Interviewer: What chemical problem does this site on the DUF3991 domain-containing protein from Bacillota pose?

Designer: It offers a strand whose backbone can take hydrogen bonds, surrounded by greasy and charged side chains. A binder has to cover the greasy ones without stranding polar groups away from water. All the structures and effects on binding here are a model's predictions, not measurements.

Interviewer: The target sequence is: MINQNKIYQAVTQKNGYTFRNCAFVGYDGEGKPRYCALRAPSSERKFRQDVENSDKTYGFCMEGRSDRVYEFEAPIDAMSHATLCKLYGIDWREDHRVAEGCLSDKALSRYLNSHPEIREIVFCYDNDVDGKDANGQPRNHGQVQANQSAEAFAKAGYQIFIQTPQTKDFNEDLLTFREMSARSRDGPERTEAEELETTYP

The starting minibinder, 72 residues long, is: MVRLRILFVFIAGRPDADDPAAVRRRYRYLLAPRGRRLRLFRLPGGRVVLVYADDDDADDAEARAAVDRQFR

This is the structural model for those sequences.
């Protein structure tokens, strides 16, 4: 389970129905909320929305203690990456994670300014193998942006890597891992990833 | 044709490791399937990629050709 008091449940009532969404909150240096991304908790629904007046430069982050930061498009992918690391026996709390809420590096730039100890950036953007540009030509948007940002930050003196998801994104990588793990078990022994998902239905 | 999965791209020239097991220990966040043969290829411009192929028995020339197609 991964929660640094930055993930909440948002409840909406509409036409007599109750809807629950995950809320991913970003804070400024004074601890004030400045960004919130809403996302449906079910993988079957593709609901995603930023709360009005959100400032993406204060995007969702997970503070670490090392000199390494992972950079993501979406908060759920940052969480899923940390969960996969934990399932592989890695102390996910050691490294920093930042999520932009779009294909941008503004939140990363702000985060680096307040964390001068960070010297290593790992771009973890989506693997859009079926992506198309406006003219219908193939374009892997996530990997194109990862390469462009990597060049820019390398010129700024950072050590730069790109870690590409095996599927479209790290959230789908986590779901695939859990599906395979569930099929190989005689009885249910839940992982912490499964406990986290159960906590946020 | 050999299919590759790109696990990791080293953009700013570090480390120049010739041993995939050392790379896996150094970069513990690497999420490759267990038992896959990992390969390192040096690209023009000093970038290094860590990959695996769907066919572990593909020779290095076939894997290199697939890397060159991916990054051209």
């Amino acid at each position: 389970m991964i929660n640094q008091n930055k993930i909440y449940q948002a409840v909406t009532q509409k036409n007599g129905y109750t809807f629950r969404n995950c809320a991913f909150v970003g804070y400024d240096g004074e601890g004030k909320p400045r960004y919130c991304a809403l996302r449906a908790p079910s993988s079957e629904r593709k609901f995603r929305q930023d709360v009005e007046n959100s400032d993406k430069t204060y995007g969702f982050c997970m503070e670490g203690r090392s000199d390494r930061v992972y950079e993501f498009e979406a908060p759920i992918d940052a969480m899923s990456h940390a969960t996969l690391c934990k399932l592989y026996g890695i102390d996910w709390r050691e490294d920093h994670r930042v999520a932009e809420g779009c294909l941008s590096d503004k939140a990363l730039s702000r985060y680096l300014n307040s964390h001068p100890e960070i010297r290593e950036i790992v771009f973890c953007y989506d693997n859009d193998v079926d992506g198309k540009d406006a003219n219908g030509q193939p374009r892997n948007h996530g990997q194109v942006q990862a390469n462009q940002s990597a060049e820019a930050f390398a010129k700024a003196g950072y050590q730069i890597f790109i870690q590409t998801p095996q599927t479209k994104d790290f959230n789908e990588d986590l779901l695939t891992f859990r599906e395979m793990s569930a099929r190989s078990r005689d009885g249910p022994e839940r992982t912490e990833a499964e406990e986290l998902e159960t906590t946020y239905p | 044709m050999v299919r590759l999965r790109i696990l990791f791209v080293f953009i700013a020239g570090r480390p120049d490791a010739d041993d995939p097991a050392a790379v896996r220990r150094r970069y513990r966040y690497l999420l490759a399937p267990r038992g896959r043969r990992l390969r390192l290829f040096r690209l023009p411009g000093g970038r290094v990629v860590l990959v695996y192929a769907d066919d572990d028995d593909a020779d290095d020339a076939e894997a290199r050709a697939a890397v060159d197609r991916q990054f051209r």

How do they meet?

Designer: The binder's first strand pairs with the target's strand at Ile160 and Ile162, and a binder loop lies across the target's Arg68, Tyr70 and Tyr88. Each step is compared with the parent, the best design so far.

Interviewer: The first step changes Arg28 to Ala in that loop. Is predicted binding up, down or flat?

Designer: Down. Arg28 rests against the target's Ile90, and with Ala the model cannot place the binder reliably. Arginine's long carbon stem may supply contact that a methyl group cannot.

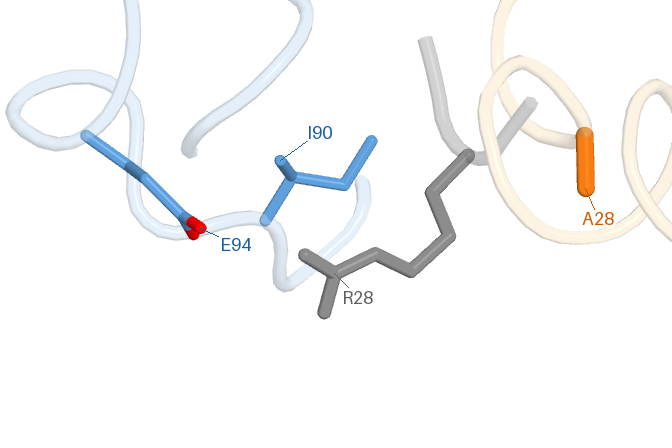
Arg28 to Ala, overlaid on the parent's pose near target Ile90 and Glu94, with the old side chain gray, the new one orange and target residues blue. Dashes in these pictures mark polar contacts in a single prediction; the text follows the consensus of the predictions, so the two can differ.

Interviewer: Does Tyr29 to Gly, next door, improve predicted binding?

Designer: Yes, it improves, and this becomes the parent. Tyr29 lies against the target's Arg68, Tyr70 and Val122 and hydrogen-bonds to Glu120. Gly keeps only the backbone bond to target Gln163. However, binder Phe8 now reaches target Val122, and binder Arg5 and Arg28 gain hydrogen bonds. Perhaps a smaller, more flexible residue lets its neighbours settle.

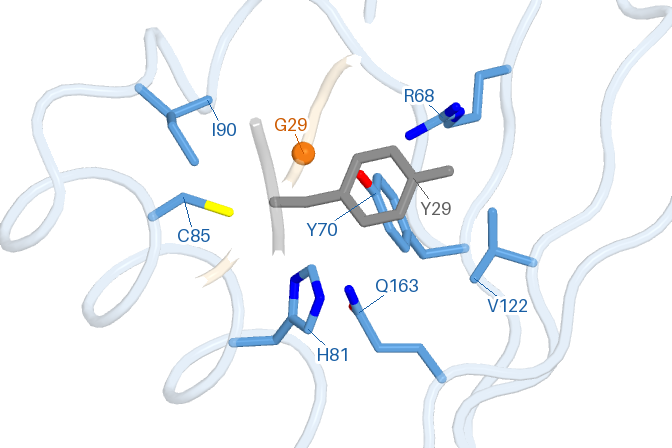
Tyr29 to Gly, with target Arg68, Tyr70, Val122 and Gln163.

Interviewer: Would you expect Arg5 to Gln, in the first strand, to destabilise the complex?

Designer: Yes, it is likely destabilised. Gln still touches the target's Gln166 but loses arginine's hydrogen bond to it. Binder Arg28 also loses hydrogen bonds, though Arg26 gains a salt bridge to target Glu120. Arginine's reach or charge may matter here.

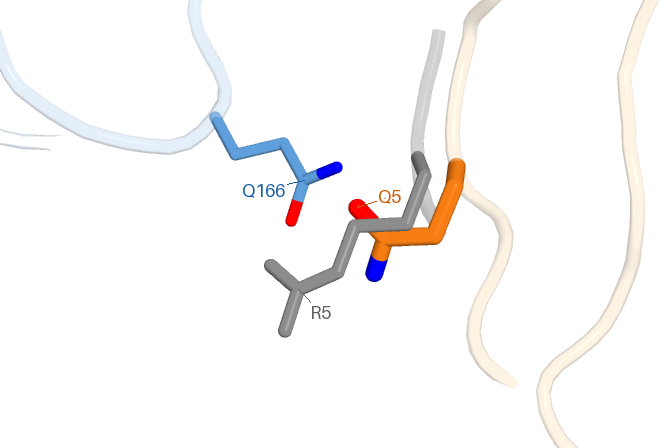
Arg5 to Gln beside target Gln166.

Interviewer: Take Leu4 to Ile in the first strand, Pro33 to Lys in the loop and Tyr52 to Lys in the third strand. Which way does the prediction go?

Designer: Far down, with no dependable pose. In the parent, Pro33 sits against the target's Tyr88, Leu4 grazes its Gln166, and Tyr52 has no lasting contact. Losing proline's rigidity or adding charge to an arginine-rich binder could hurt, but the changes can't be separated.

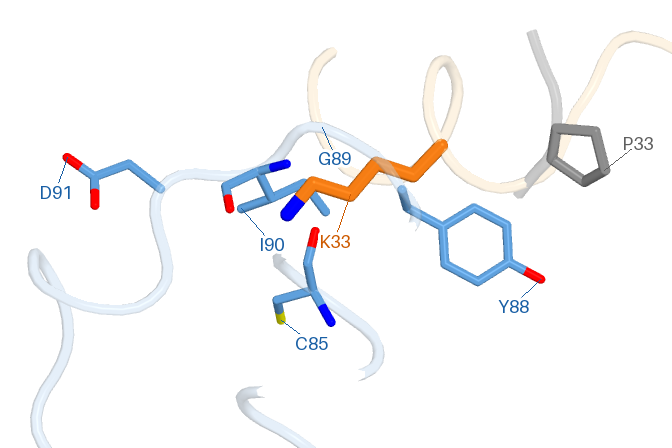
Pro33 to Lys, overlaid on the parent's pose near target Tyr88 and Ile90.

Interviewer: Is binding predicted to improve with Leu7 to Asn and Phe8 to Ile in the strand, plus Leu30 to Tyr in the loop?

Designer: No, it declines. Residue 7 moves its backbone bond from target Gln163 to Thr164, and Ile8 lacks phenylalanine's contact with target Val122. Where Leu30 only brushes target Ile90, Tyr30 lies against Leu84, Tyr88 and Phe170. But the binder shifts, and its Arg5, Arg28 and Gly29 lose hydrogen bonds, which may outweigh the new packing.

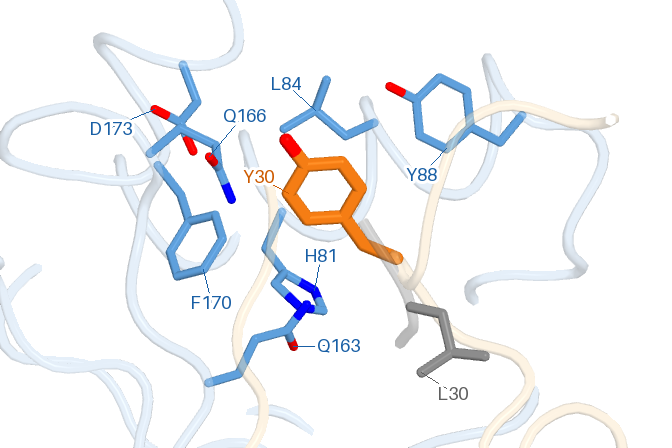
Leu30 to Tyr near target Leu84, Tyr88 and Phe170, with the parent overlaid on the new pose.

Interviewer: Would Ile6 to Tyr and Ala12 to Met in the strand, with Tyr27 to Gln in the loop, destabilise the complex?

Designer: Yes, probably. Residue 6 stays marginal. Met12 reaches the target's helix at Ala150, Glu151 and Ala154, but loses alanine's backbone pairing with Ile160. Gln27 only skims target Phe161, which Tyr27 packs against, and binder Phe8 loses its packing as the pose moves. Disturbed pairing and the missing ring are both plausible causes.

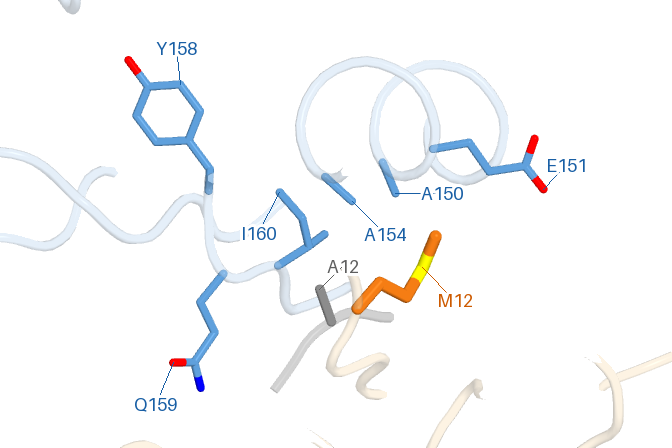
Ala12 to Met, with target Ala150, Glu151, Ala154 and Ile160.

Interviewer: Ile11 to Glu, in the same strand: up, down or flat?

Designer: Sharply down in the prediction, and no reliable pose emerges. Ile11 nestles among the target's Ala150, Ile160 and Ile162 while its backbone pairs with Ile160. A carboxylate there would presumably give up water with no opposite charge to compensate.

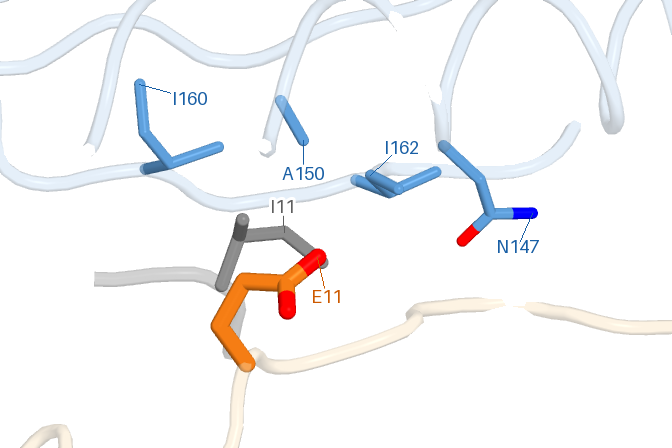
Ile11 to Glu, with target Ala150, Ile160 and Ile162.

Interviewer: Do Leu7 to Tyr and Phe8 to Ser in the strand, with Ala32 to Trp in the loop, improve modelled binding?

Designer: No, it falls steeply, and the binder's placement becomes uncertain. In the parent, Leu7 makes a backbone bond to target Gln163, Phe8 covers target Val122, Phe161 and Gln163, and Ala32 grazes target Tyr88. Serine is too small to cover that surface, although either new ring could also be responsible.

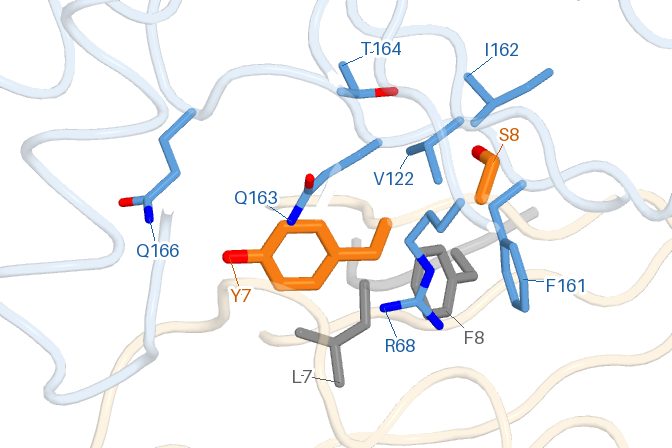
Phe8 to Ser and Leu7 to Tyr, with target Val122 and Phe161 through Thr164.

Interviewer: Would you expect Phe8 to Leu and Val9 to Thr in the strand, with Ala32 to Ile in the loop, to be destabilising?

Designer: No, the complex is likely stabilised, and all three carry forward. Leu8 keeps only the contact with target Gln163. Thr9, branched like valine and so suited to a strand, keeps the backbone pairing with target Ile162 and packs against it. Ile32 still just grazes target Tyr88. The pose shifts, so binder Leu7 pairs with target Thr164 and binder Arg26 forms a salt bridge with target Glu120, while binder Tyr27 slips off target Phe161. Longer pairing may help, but no single change earns the credit.

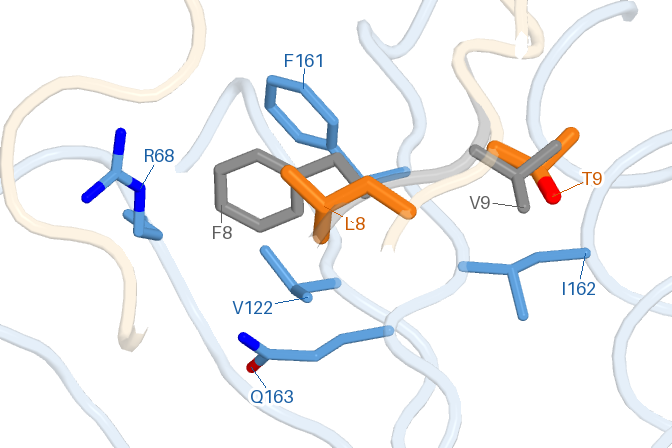
Phe8 to Leu and Val9 to Thr, with target Phe161, Ile162 and Gln163.

Interviewer: Does Arg34 to Lys, in the loop, send predicted binding up, down or nowhere?

Designer: Down. Arg34 lies against the target's Tyr88 and hydrogen-bonds to its backbone, whereas Lys finds no stable contact. Binder Arg26 and Leu30 also lose contacts as the pose moves. The charge is unchanged, so arginine's flat, hydrogen-bonding tip probably makes the difference.

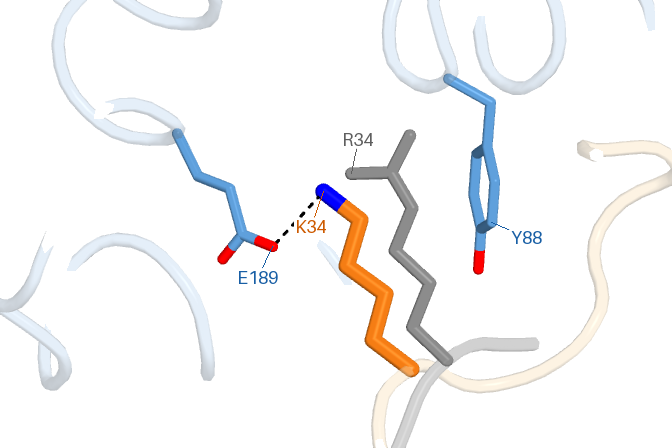
Arg34 to Lys, with target Tyr88 and Glu189.

Interviewer: Is the prediction better with Gly13 to Thr just past the first strand, Leu30 to Asp in the loop and Arg47 to Asn in the third strand?

Designer: No, it is much worse. Residue 13 has no consistent contact either way. Leu30 in this parent covers the target's Arg68, Tyr70 and Phe161, while Asp merely brushes Tyr88 and Ile90. Asn47 keeps the hydrogen bond to target Asn147 but, being neutral, loses the salt bridge to Glu151. Either loss could contribute.

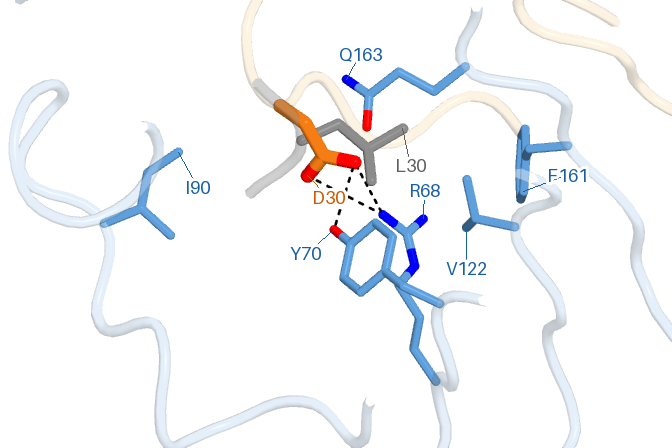
Leu30 to Asp, with target Arg68, Tyr70, Ile90 and Phe161.

Interviewer: Would Tyr27 to Phe, in the loop, destabilise the complex?

Designer: No, it is likely stabilised, and this is the new parent. Tyr27 hardly reaches the target's Phe161, but Phe packs against Arg68, Val122 and Phe161. The pose adjusts, and binder Leu30 leaves that patch. Without a hydroxyl needing water or a partner, the ring can presumably sit deeper.

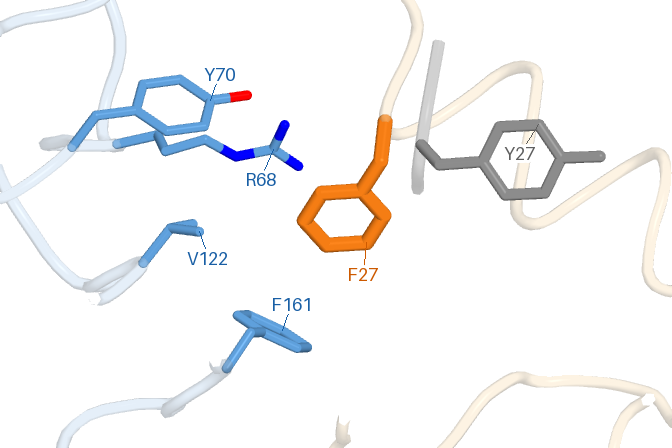
Tyr27 to Phe near target Arg68, Val122 and Phe161, with the parent overlaid on the new pose.

Interviewer: Now Ile6 to Asp, Leu7 to Lys and Phe10 to Thr, all in the first strand. Up, down or flat?

Designer: Predicted to be far down, with no trustworthy pose. In the parent, Ile6 and Leu7 make backbone bonds to target Gln166 and Thr164, and Phe10 lies on target Phe161. Replacing these greasy side chains with polar ones may weaken both the packing and the strand itself.

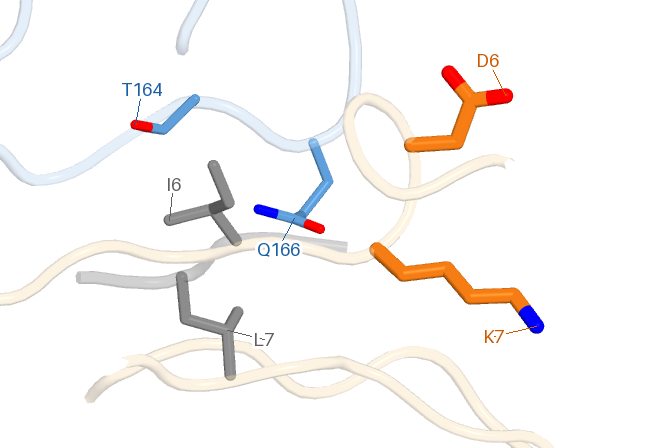
Leu7 to Lys and Ile6 to Asp, overlaid on the parent's pose near target Thr164 and Gln166.

Interviewer: Does Arg5 to Ser, in that strand, improve expected binding?

Designer: No, it declines. Arg5 by now only grazes the target's Gln166, and Ser makes no lasting contact. So small a difference in contacts doesn't explain the result, though Gln also fares worse than Arg here.

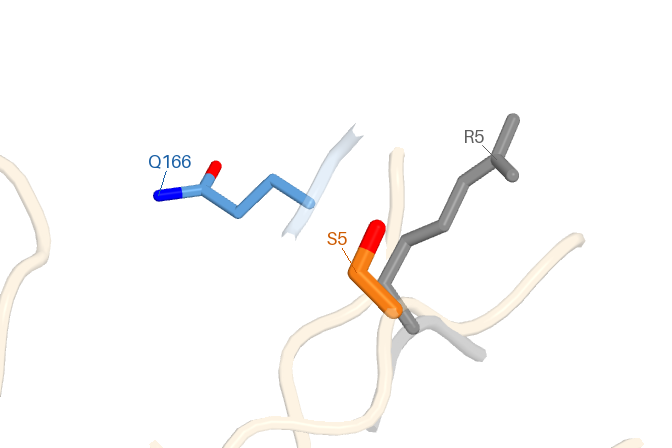
Arg5 to Ser beside target Gln166.

Interviewer: Would Phe10 to Met in the strand, Val23 to Leu in the first helix and Arg69 to Glu in the second be destabilising?

Designer: Yes, that is likely. Met10 still packs against the target's Phe161, and neither helix position holds a target contact before or after. The binder shifts, its Ala12 losing the pairing with target Ile160 and its Ile11 the contact with target Ile162, despite some gains nearby.

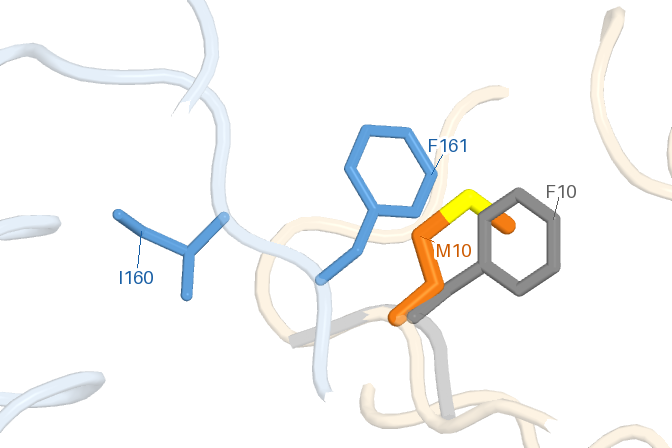
Phe10 to Met, with target Ile160 and Phe161.

Interviewer: And Phe10 to Met alone: where does predicted binding go?

Designer: It is about flat, so the parent stays. Methionine, also greasy, takes over the contact with target Phe161. Binder Ala12 again loses its pairing, so that loss alone seems affordable. The previous decline probably involves the helix changes, alone or together with Met10.

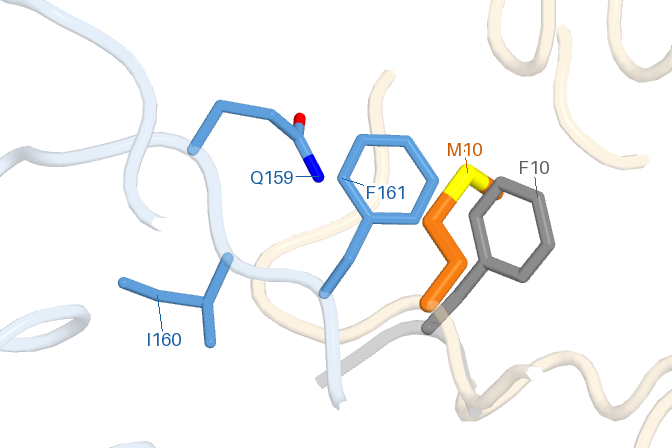
Phe10 to Met alone, with target Gln159, Ile160 and Phe161.

Interviewer: Which design is best overall?

Designer: The one carrying Phe8 to Leu, Val9 to Thr, Tyr27 to Phe, Tyr29 to Gly and Ala32 to Ile. It is predicted to bind far better than the start, with a confidently modelled interface.

Its sequence is: MVRLRILLTFIAGRPDADDPAAVRRRFRGLLIPRGRRLRLFRLPGGRVVLVYADDDDADDAEARAAVDRQFR

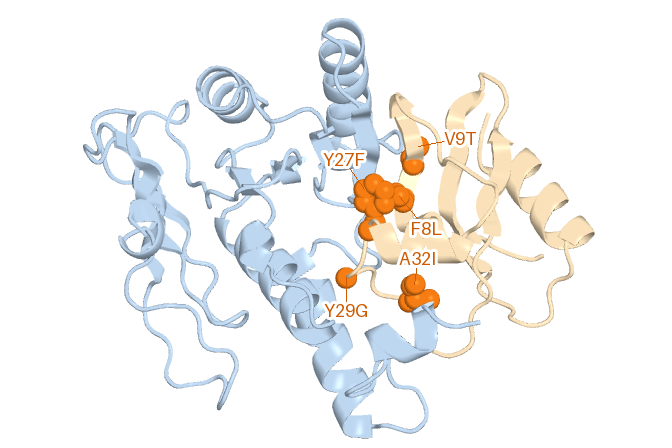
The final complex, with the target pale blue, the binder pale orange and the side chains that differ from the start as orange spheres.

Interviewer: What does this target want from a binder?

Designer: The predictions favor a binder strand whose residues 7, 9, 11 and 12 pair with the backbone of target Thr164, Ile162 and Ile160. They favor a greasy side chain at binder position 11, and Phe or Met at 10 against target Phe161. In the loop, they prefer Phe at 27, on target Arg68, Val122 and Phe161, and Gly over Tyr at 29.

Around that core, binder Arg26 and Arg47 make salt bridges with target Glu120 and Glu151, and binder Tyr52 hydrogen-bonds to target Gln166. The binder's arginines at 5, 28 and 34 also seem worth keeping, though none is a main contact in the final model.

The predictions disfavor a negative charge at 11 and, less certainly because those changes come in groups, stripping the strand of its greasy side chains or adding bulk that shifts it.